A methionine lies exposed on a helix of the target, a phasin domain-containing protein from Chlorogloeopsis fritschii, with tyrosines and lysines spread around it. The binder designed against this surface is a nanobody. Every structure and outcome here reflects a computational prediction, and none comes from an experiment.

Target sequence: MHQISEENVHLTFKHALLAKKHGDFVVAIGKRLQKHENLMVQEYGYSIEQYGKLIQYYATQSLMYSKLLMQGHHVADFYTKAVESRMMAAKVHSMAVSIYSRAIEETIDRVSDRMCLS

Starting nanobody: QVQLQESGGGLVQAGGSLRLSCKASGITLSDYVVTWYRQAPGKERELVALIFQGGTSDTVDSVKGRFTISRDNVQNTVYLEMNNLKPEDTAVYYCNAVNMDTDVEYWGQGTQVTVSS

The two are predicted to dock like this:
Amino acid sequence: MHQISEENVHLTFKHALLAKKHGDFVVAIGKRLQKHENLMVQEYGYSIEQYGKLIQYYATQSLMYSKLLMQGHHVADFYTKAVESRMMAAKVHSMAVSIYSRAIEETIDRVSDRMCLS
Amino acid sequence: QVQLQESGGGLVQAGGSLRLSCKASGITLSDYVVTWYRQAPGKERELVALIFQGGTSDTVDSVKGRFTISRDNVQNTVYLEMNNLKPEDTAVYYCNAVNMDTDVEYWGQGTQVTVSS
Repeated sequence: MHQISEENVHLTFKHALLAKKHGDFVVAIGKRLQKHENLMVQEYGYSIEQYGKLIQYYATQSLMYSKLLMQGHHVADFYTKAVESRMMAAKVHSMAVSIYSRAIEETIDRVSDRMCLS
Repeated sequence: QVQLQESGGGLVQAGGSLRLSCKASGITLSDYVVTWYRQAPGKERELVALIFQGGTSDTVDSVKGRFTISRDNVQNTVYLEMNNLKPEDTAVYYCNAVNMDTDVEYWGQGTQVTVSS
């Protein structure tokens, strides 16, 4: 069994930074959907924004633990906490994608209904 | 002008307690991850504890169970409560605040903690 490699620590930091960007993007999507004319889509947008904020929360934890590891503060469980926080961010991101898919289906279904009635 | 001001250091006998404060001006500390570091003479600066914007906190193993970090956002202050102090805790304690969105970082000037046997 070897120590956590410097390359693994750097990779963890990169993944945490990406998770942070994903959270920012999900928040932006949620806000955009809240301006949609369809009230159901607006409600999905609010939920997506809240999931985006939760992604940001977990990604920030992962990013800070990763930063401390890169700075040489090798506390025994920081690597585990960085990975677990990122995994939570990814799980919440998956939930947000699921809600976004339902929002898109609601929009598509409304368009199909109008095309059928025309 | 941004300032982090540490206070609450001093001389204490082994087994005693101190509470350090890190009060900020010029920034809203609740937007920052706040970390306490310490540096003993002739040694490298080492991490002690950190607290996230949401209040989740962590401490290093050498002080776990003895030190507690907390924040008071109304007072714009972060505390380090140090109990059961030992001579090896003797150091200058520094407060650090970092915004994880902008990477902006501030340091305090430090407060001396001396633990006599």

Numbering runs sequentially along each chain, without an antibody scheme. At the start, binder V33, F52, V98 and M100 surround that methionine, target M64, while binder D58 and D101 form salt bridges with target K81 and K20, respectively. Each variant is built on the baseline, the best design so far.

Q: Would the L50Y/V98L variant be preferred over the baseline for engaging the target?

A: No, the baseline is predicted to bind far better. Binder L50 in CDR2 grazes target M64, L68 and F78, and V98 in CDR3 rests against M64. The variant has no reliable pose. Both swaps add bulk near the methionine, so crowding is a plausible cause.

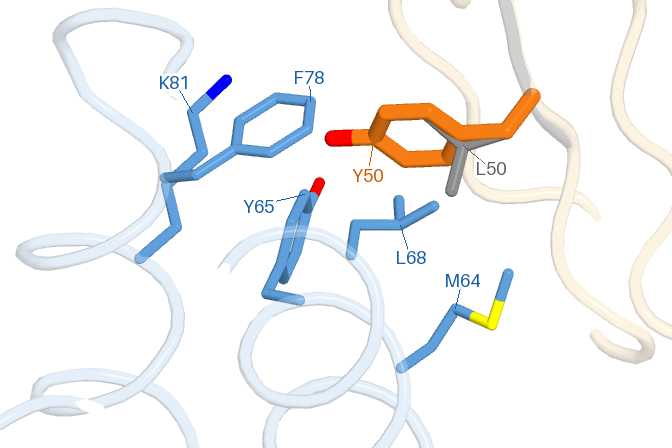
L50Y is laid onto the baseline pose near target M64, L68 and F78, with the old side chain gray, the new one orange and target residues blue. In every panel, a dashed line is a polar contact in that particular model; only those that persist from model to model count as bonds in the text.

Q: Relative to the baseline, is Q53P/V98E a tighter or a looser binder?

A: Tighter, by prediction, and it becomes the baseline. Binder position 98 trades packing against target M64 for a salt bridge with K67. In CDR2, Q53 only brushes target T60, and P53 makes no lasting contact. Binder D58 also gains packing against target F78. The new charge pair is the likeliest explanation, though the swaps are not tested separately.

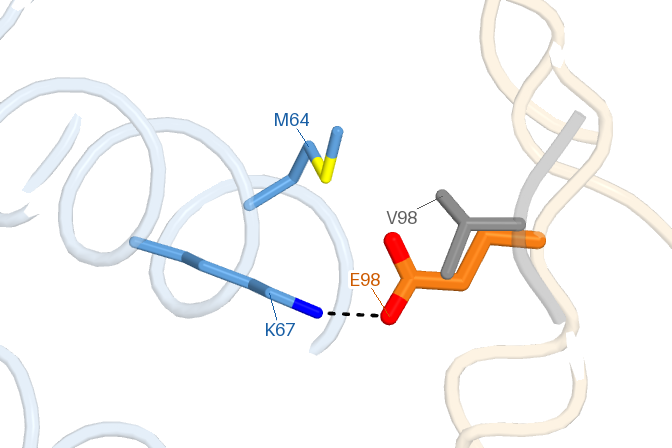
V98E is shown with target M64 and K67.

Q: Is it fair to say that G54I/D58Y outperforms the baseline in binding?

A: No, it is predicted to underperform. In CDR2, I54 leans on target Y57, which glycine hardly reaches. Binder Y58 keeps the packing against target Y65, F78 and K81 and adds a hydrogen bond to D77, but gives up aspartate's hydrogen bond to Y65 and salt bridge with K81. Binder L47 also loses target H73. The added surface may not repay the lost polar pairings.

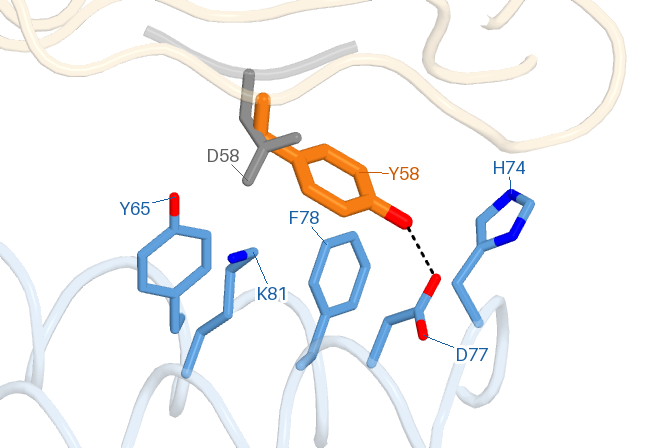
D58Y is shown among target Y65, D77, F78 and K81.

Q: Would F52L/D58S bind more weakly than the baseline, or more strongly?

A: Far more weakly, the prediction says. Binder F52 in CDR2 lies across target T60, Q61, M64 and Y65, while binder D58 links to Y65 and K81. The variant cannot be placed with confidence. Leucine lacks the flat ring and serine lacks the charge, so two neighboring holds probably weaken together.

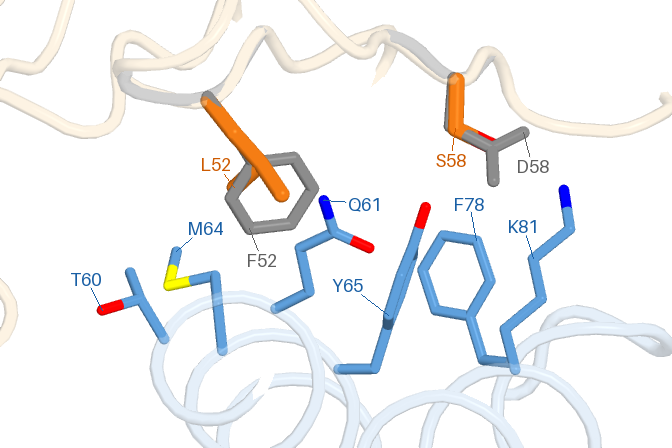
F52L/D58S is overlaid on the baseline pose beside target Q61, M64, Y65 and K81.

Q: D58W/M100N would impair recognition of the target. True?

A: True, predicted recognition falls sharply, and no dependable pose emerges. Binder M100 in CDR3 lies against target T60, L63 and M64, a largely nonpolar patch that the shorter, polar asparagine may suit poorly. Tryptophan cannot replace the salt bridge from binder D58 to target K81. Either swap could be responsible.

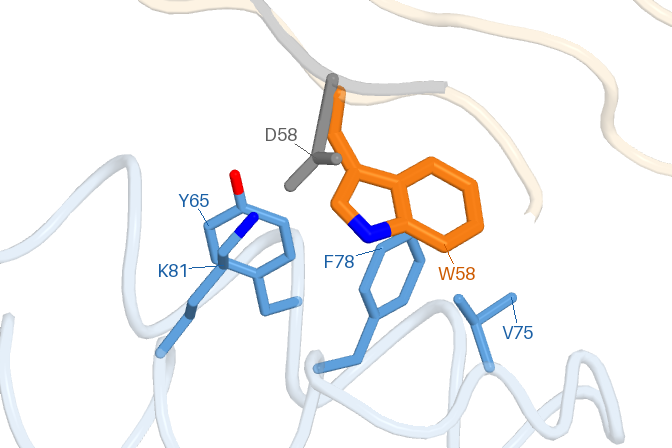
D58W is set on the baseline pose near target Y65, V75, F78 and K81.

Q: Would L50F/F52L/D58K be preferred over the baseline?

A: No, the baseline is expected to bind much better, and the variant's placement is uncertain. These CDR2 swaps add bulk beside target L68, remove the ring lying on M64 and Y65, and put a positive charge where aspartate pairs with target K81. Repulsion is plausible, but it cannot be separated from the packing changes.

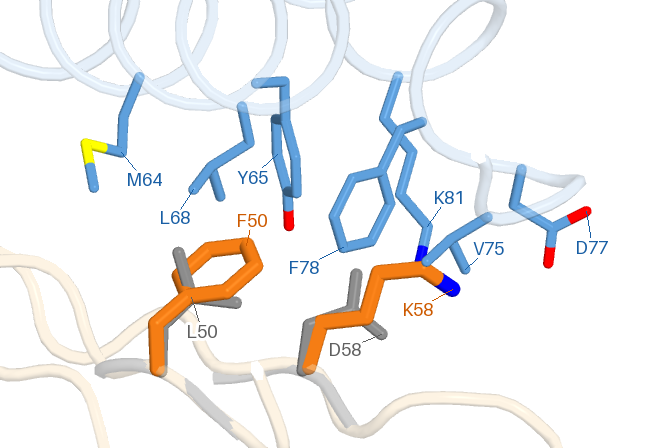
L50F/D58K is laid onto the baseline pose near target M64, L68, F78 and K81.

Q: Is F52Y/M100L a tighter or a looser binder than the baseline?

A: Much looser, as modelled, with no convincing pose. Binder F52 and M100 both press on target T60 and M64. Tyrosine adds a hydroxyl that needs room and a partner, while leucine replaces a flexible chain with a branched one. Even conservative swaps may upset a close fit.

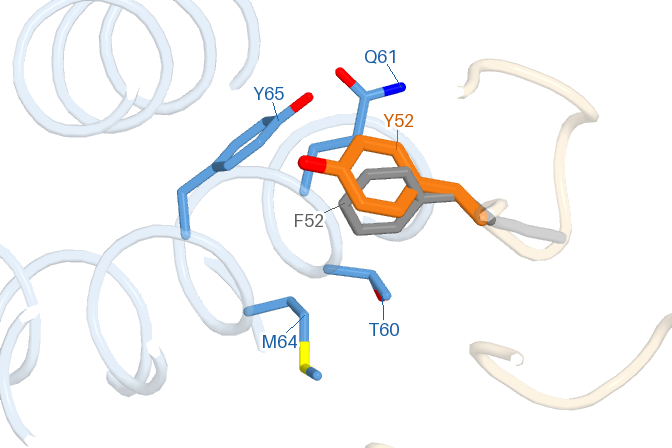
F52Y is overlaid on the baseline pose against target T60, Q61, M64 and Y65.

Q: Is it accurate to say that G54D/D101Y outperforms the baseline?

A: Yes, it is predicted to bind better, and both swaps carry forward. Binder D101 in CDR3 pairs with target K20 but sits near the negative D24. Y101 instead packs against target K53, Q56 and Y57, with a backbone hydrogen bond to Q56. Binder position 54 goes from skimming target Y57 to a backbone hydrogen bond with it.

The pose shifts too: binder L47 leaves target H73 and F78 for a backbone hydrogen bond to Q71, while binder L50 settles on M64 and P53 on Y57. Broader packing and relief from repulsion may together outweigh the lost salt bridge.

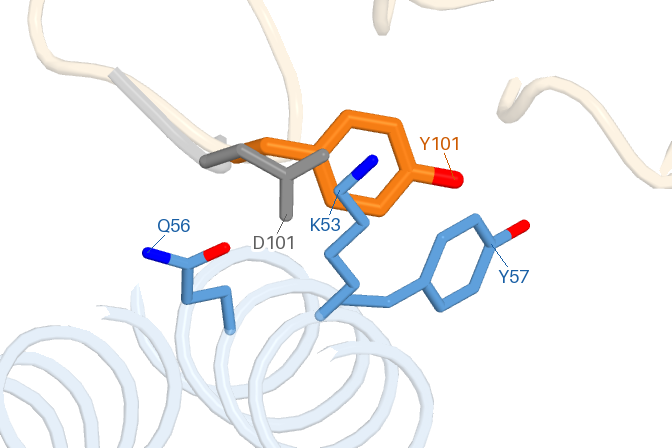
D101Y is shown with target K53, Q56 and Y57, the old binder laid onto the new pose.

Q: Would D54I/Y101E bind more weakly or more strongly than the baseline?

A: Far more weakly, by prediction. Binder I54 touches target Y57 without the backbone hydrogen bond. E101 loses the tyrosine's contacts and returns a negative charge to the vicinity of target D24. The pose moves, undoing the contacts just gained by binder L47, L50 and P53. This fits the idea that an aromatic ring suits position 101 better than an acid.

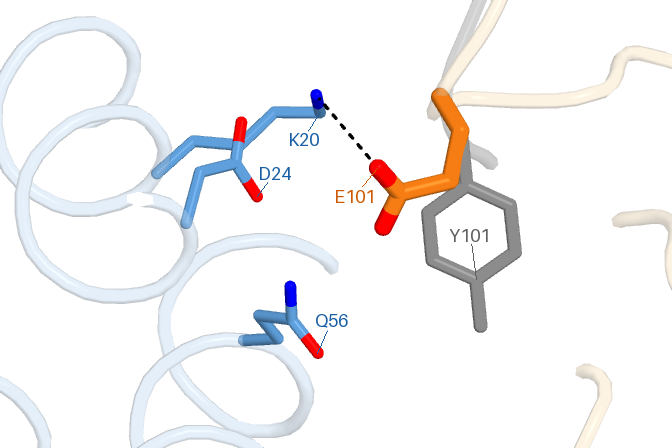
Y101E is shown with target K20, D24 and Q56, the old binder laid onto the new pose.

Q: F52H/D54E would impair recognition. True?

A: True, the computed loss is large. Binder H52 keeps phenylalanine's contacts with target Q61, M64 and Y65 and even adds a hydrogen bond to Y65. Binder E54 rests on target Y57 but loses the backbone bond. These local changes hardly explain so large a drop. A pose shift, which costs binder L47, L50 and P53 their baseline contacts, may matter more.

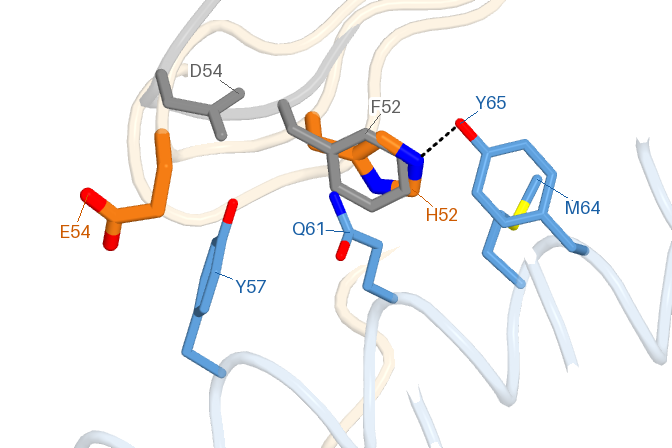
F52H/D54E is shown with target Y57, Q61, M64 and Y65.

Q: Would D58G/Y101S be favored over the baseline for engaging the target?

A: No, predicted binding is far poorer, and no pose is trustworthy. Glycine removes the binder side chain that reaches target Y65, F78 and K81, and serine is probably too small to cover target K53, Q56 and Y57 as tyrosine does.

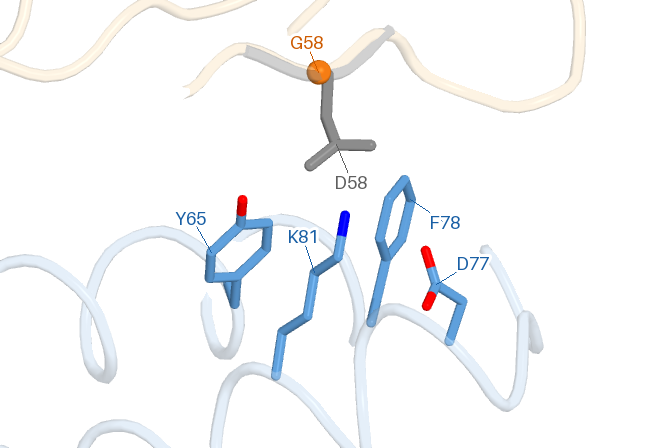
D58G is set on the baseline pose near target Y65, D77, F78 and K81.

Q: Compared with the baseline, is F52Y/P53G/Y101Q tighter or looser?

A: Far looser in the prediction, with no settled placement. Binder P53 and Y101 both lie against target Y57, and F52 against Q61, M64 and Y65. Glycine may slacken CDR2, glutamine gives up an aromatic face, and the hydroxyl at position 52 may again fit poorly.

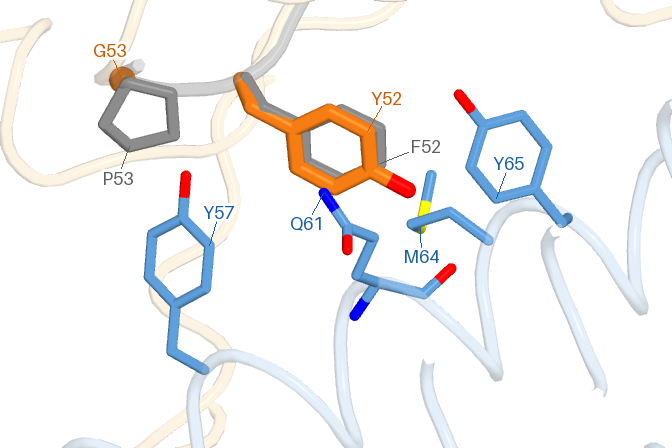
F52Y/P53G is overlaid on the baseline pose beside target Y57, Q61, M64 and Y65.

Q: Can D58I/M100E be said to outperform the baseline?

A: No, it is predicted to underperform badly, and its pose is unresolved. Isoleucine cannot make the polar bonds from binder D58 to target Y65 and K81. Binder M100 now nestles against target Y57 and T60, where glutamate might bury an unpaired charge.

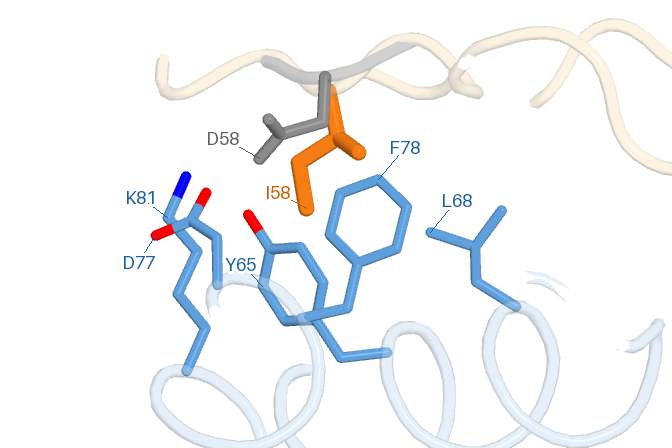
D58I is laid onto the baseline pose near target Y65, D77, F78 and K81.

Q: Would T56N/T59S/D103N bind more weakly than the baseline, or more strongly?

A: More strongly, by prediction, making this the new baseline. In CDR3, binder D103 has a salt bridge with target K20, whereas N103 packs against K20 and hydrogen-bonds to both K20 and T60. Binder Y101 gains a backbone hydrogen bond to K20, and M100 reaches target Q61. In CDR2, position 56 loses a faint touch on target Y65, and position 59 still just skims F78. The contacts point to N103, whose amide can both donate and accept hydrogen bonds, but no variant isolates it.

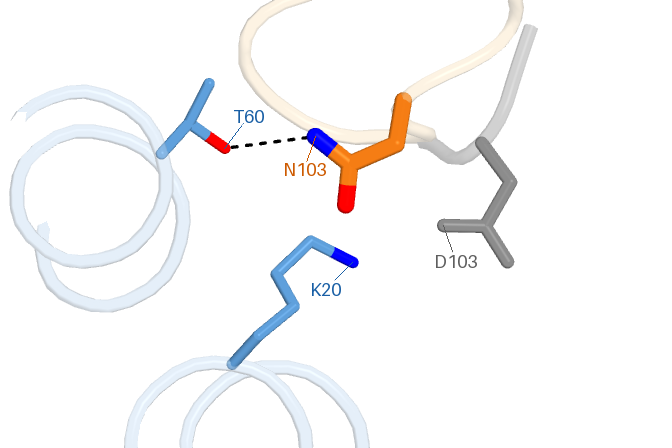
D103N is shown with target K20 and T60.

Q: F52N/P53S would impair recognition of the target. True?

A: True, and severely, according to the prediction. Binder F52 and P53 together cover target Y57, Q61, M64 and Y65 along one helix face. The variant finds no reliable pose, perhaps because small polar side chains cannot reproduce the packing of two nonpolar rings.

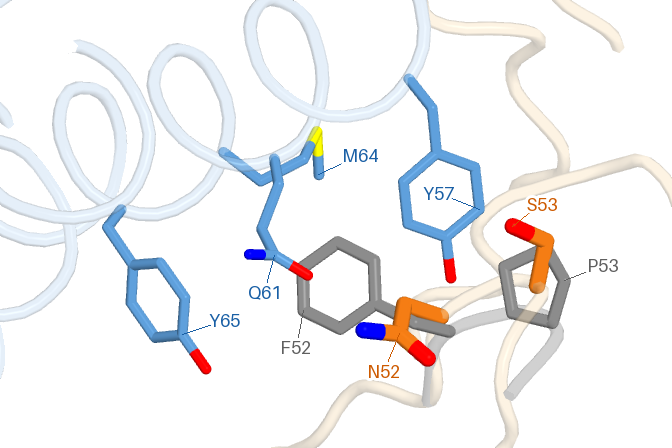
F52N/P53S is set on the baseline pose against target Y57, Q61, M64 and Y65.

Q: Would S59L/T102R be preferred over the baseline?

A: No, the baseline is predicted to bind far better. Binder S59 in CDR2 only grazes target F78, as T102 in CDR3 does K20, and neither replacement holds a stable contact. Yet the pose shifts: binder L47 returns to target H73 and F78, L50 leaves M64, and P53 leaves Y57. Direct contacts do not explain this; altered loop shape might.

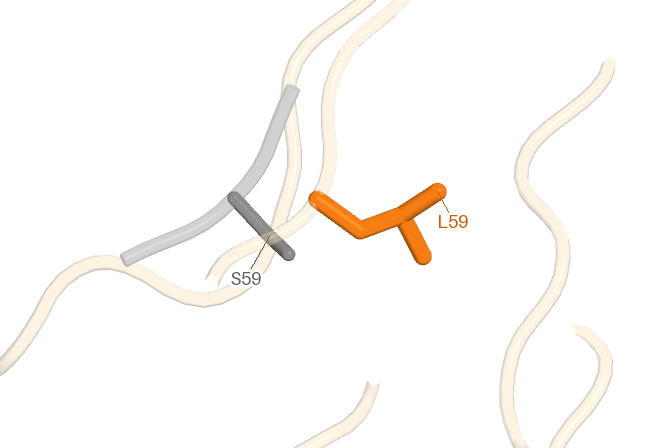
S59L is shown with no target residue near enough to draw.

Q: Relative to the baseline, is F52Q/E98L a tighter or a looser binder?

A: Much looser, as computed, and without a credible pose. Glutamine removes the binder's ring from target Q61, M64 and Y65, and leucine cannot keep the salt bridge with target K67. Both losses may contribute.

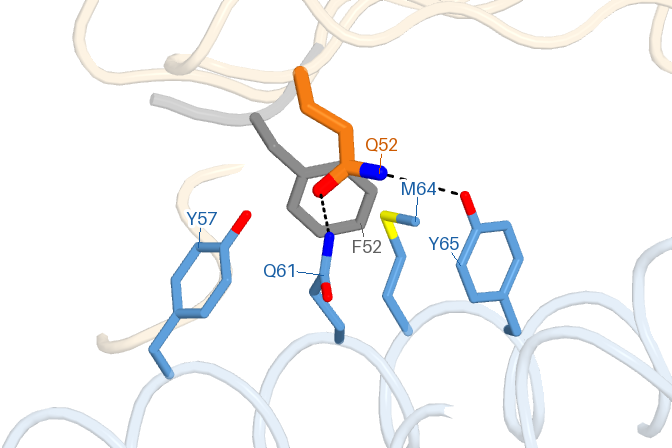
F52Q is shown with target Y57, Q61, M64 and Y65.

The best design overall carries Q53P/G54D/T56N/T59S/V98E/D101Y/D103N. It is predicted to bind far better than the start, with a confidently modelled interface.

Final sequence: QVQLQESGGGLVQAGGSLRLSCKASGITLSDYVVTWYRQAPGKERELVALIFPDGNSDSVDSVKGRFTISRDNVQNTVYLEMNNLKPEDTAVYYCNAENMYTNVEYWGQGTQVTVSS

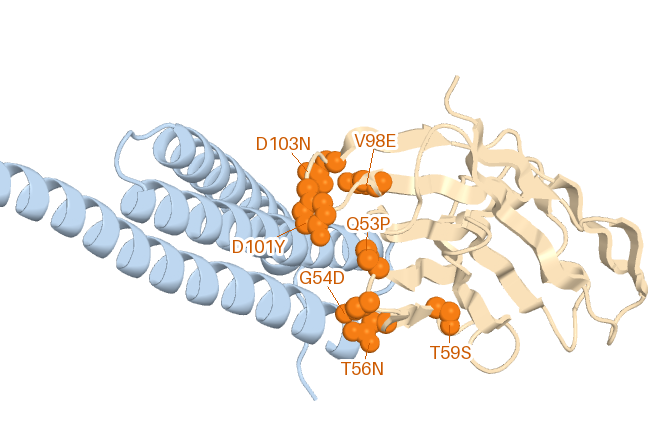
The final complex shows the target in pale blue and the binder in pale orange, with side chains that differ from the start as orange spheres.

The predictions favor a nonpolar center, with binder V33, L50 and F52 around target M64, and binder P53 and M100 against target Y57. Around it they favor matched polar partners: aspartate at binder 58 for target Y65 and K81, glutamate at 98 for target K67, and asparagine at 103 for target K20 and T60. At binder 101 they favor a tyrosine spanning target K53, Q56 and Y57.

They disfavor every variant that replaces binder F52, D58 or M100, even conservatively, along with those that put an aromatic ring at 50 or return an acid to 101 near target D24. Variants that draw binder L50 and P53 away from the target helix also fare poorly. Because swaps always come in groups, these preferences are firmer for the combinations than for any single position.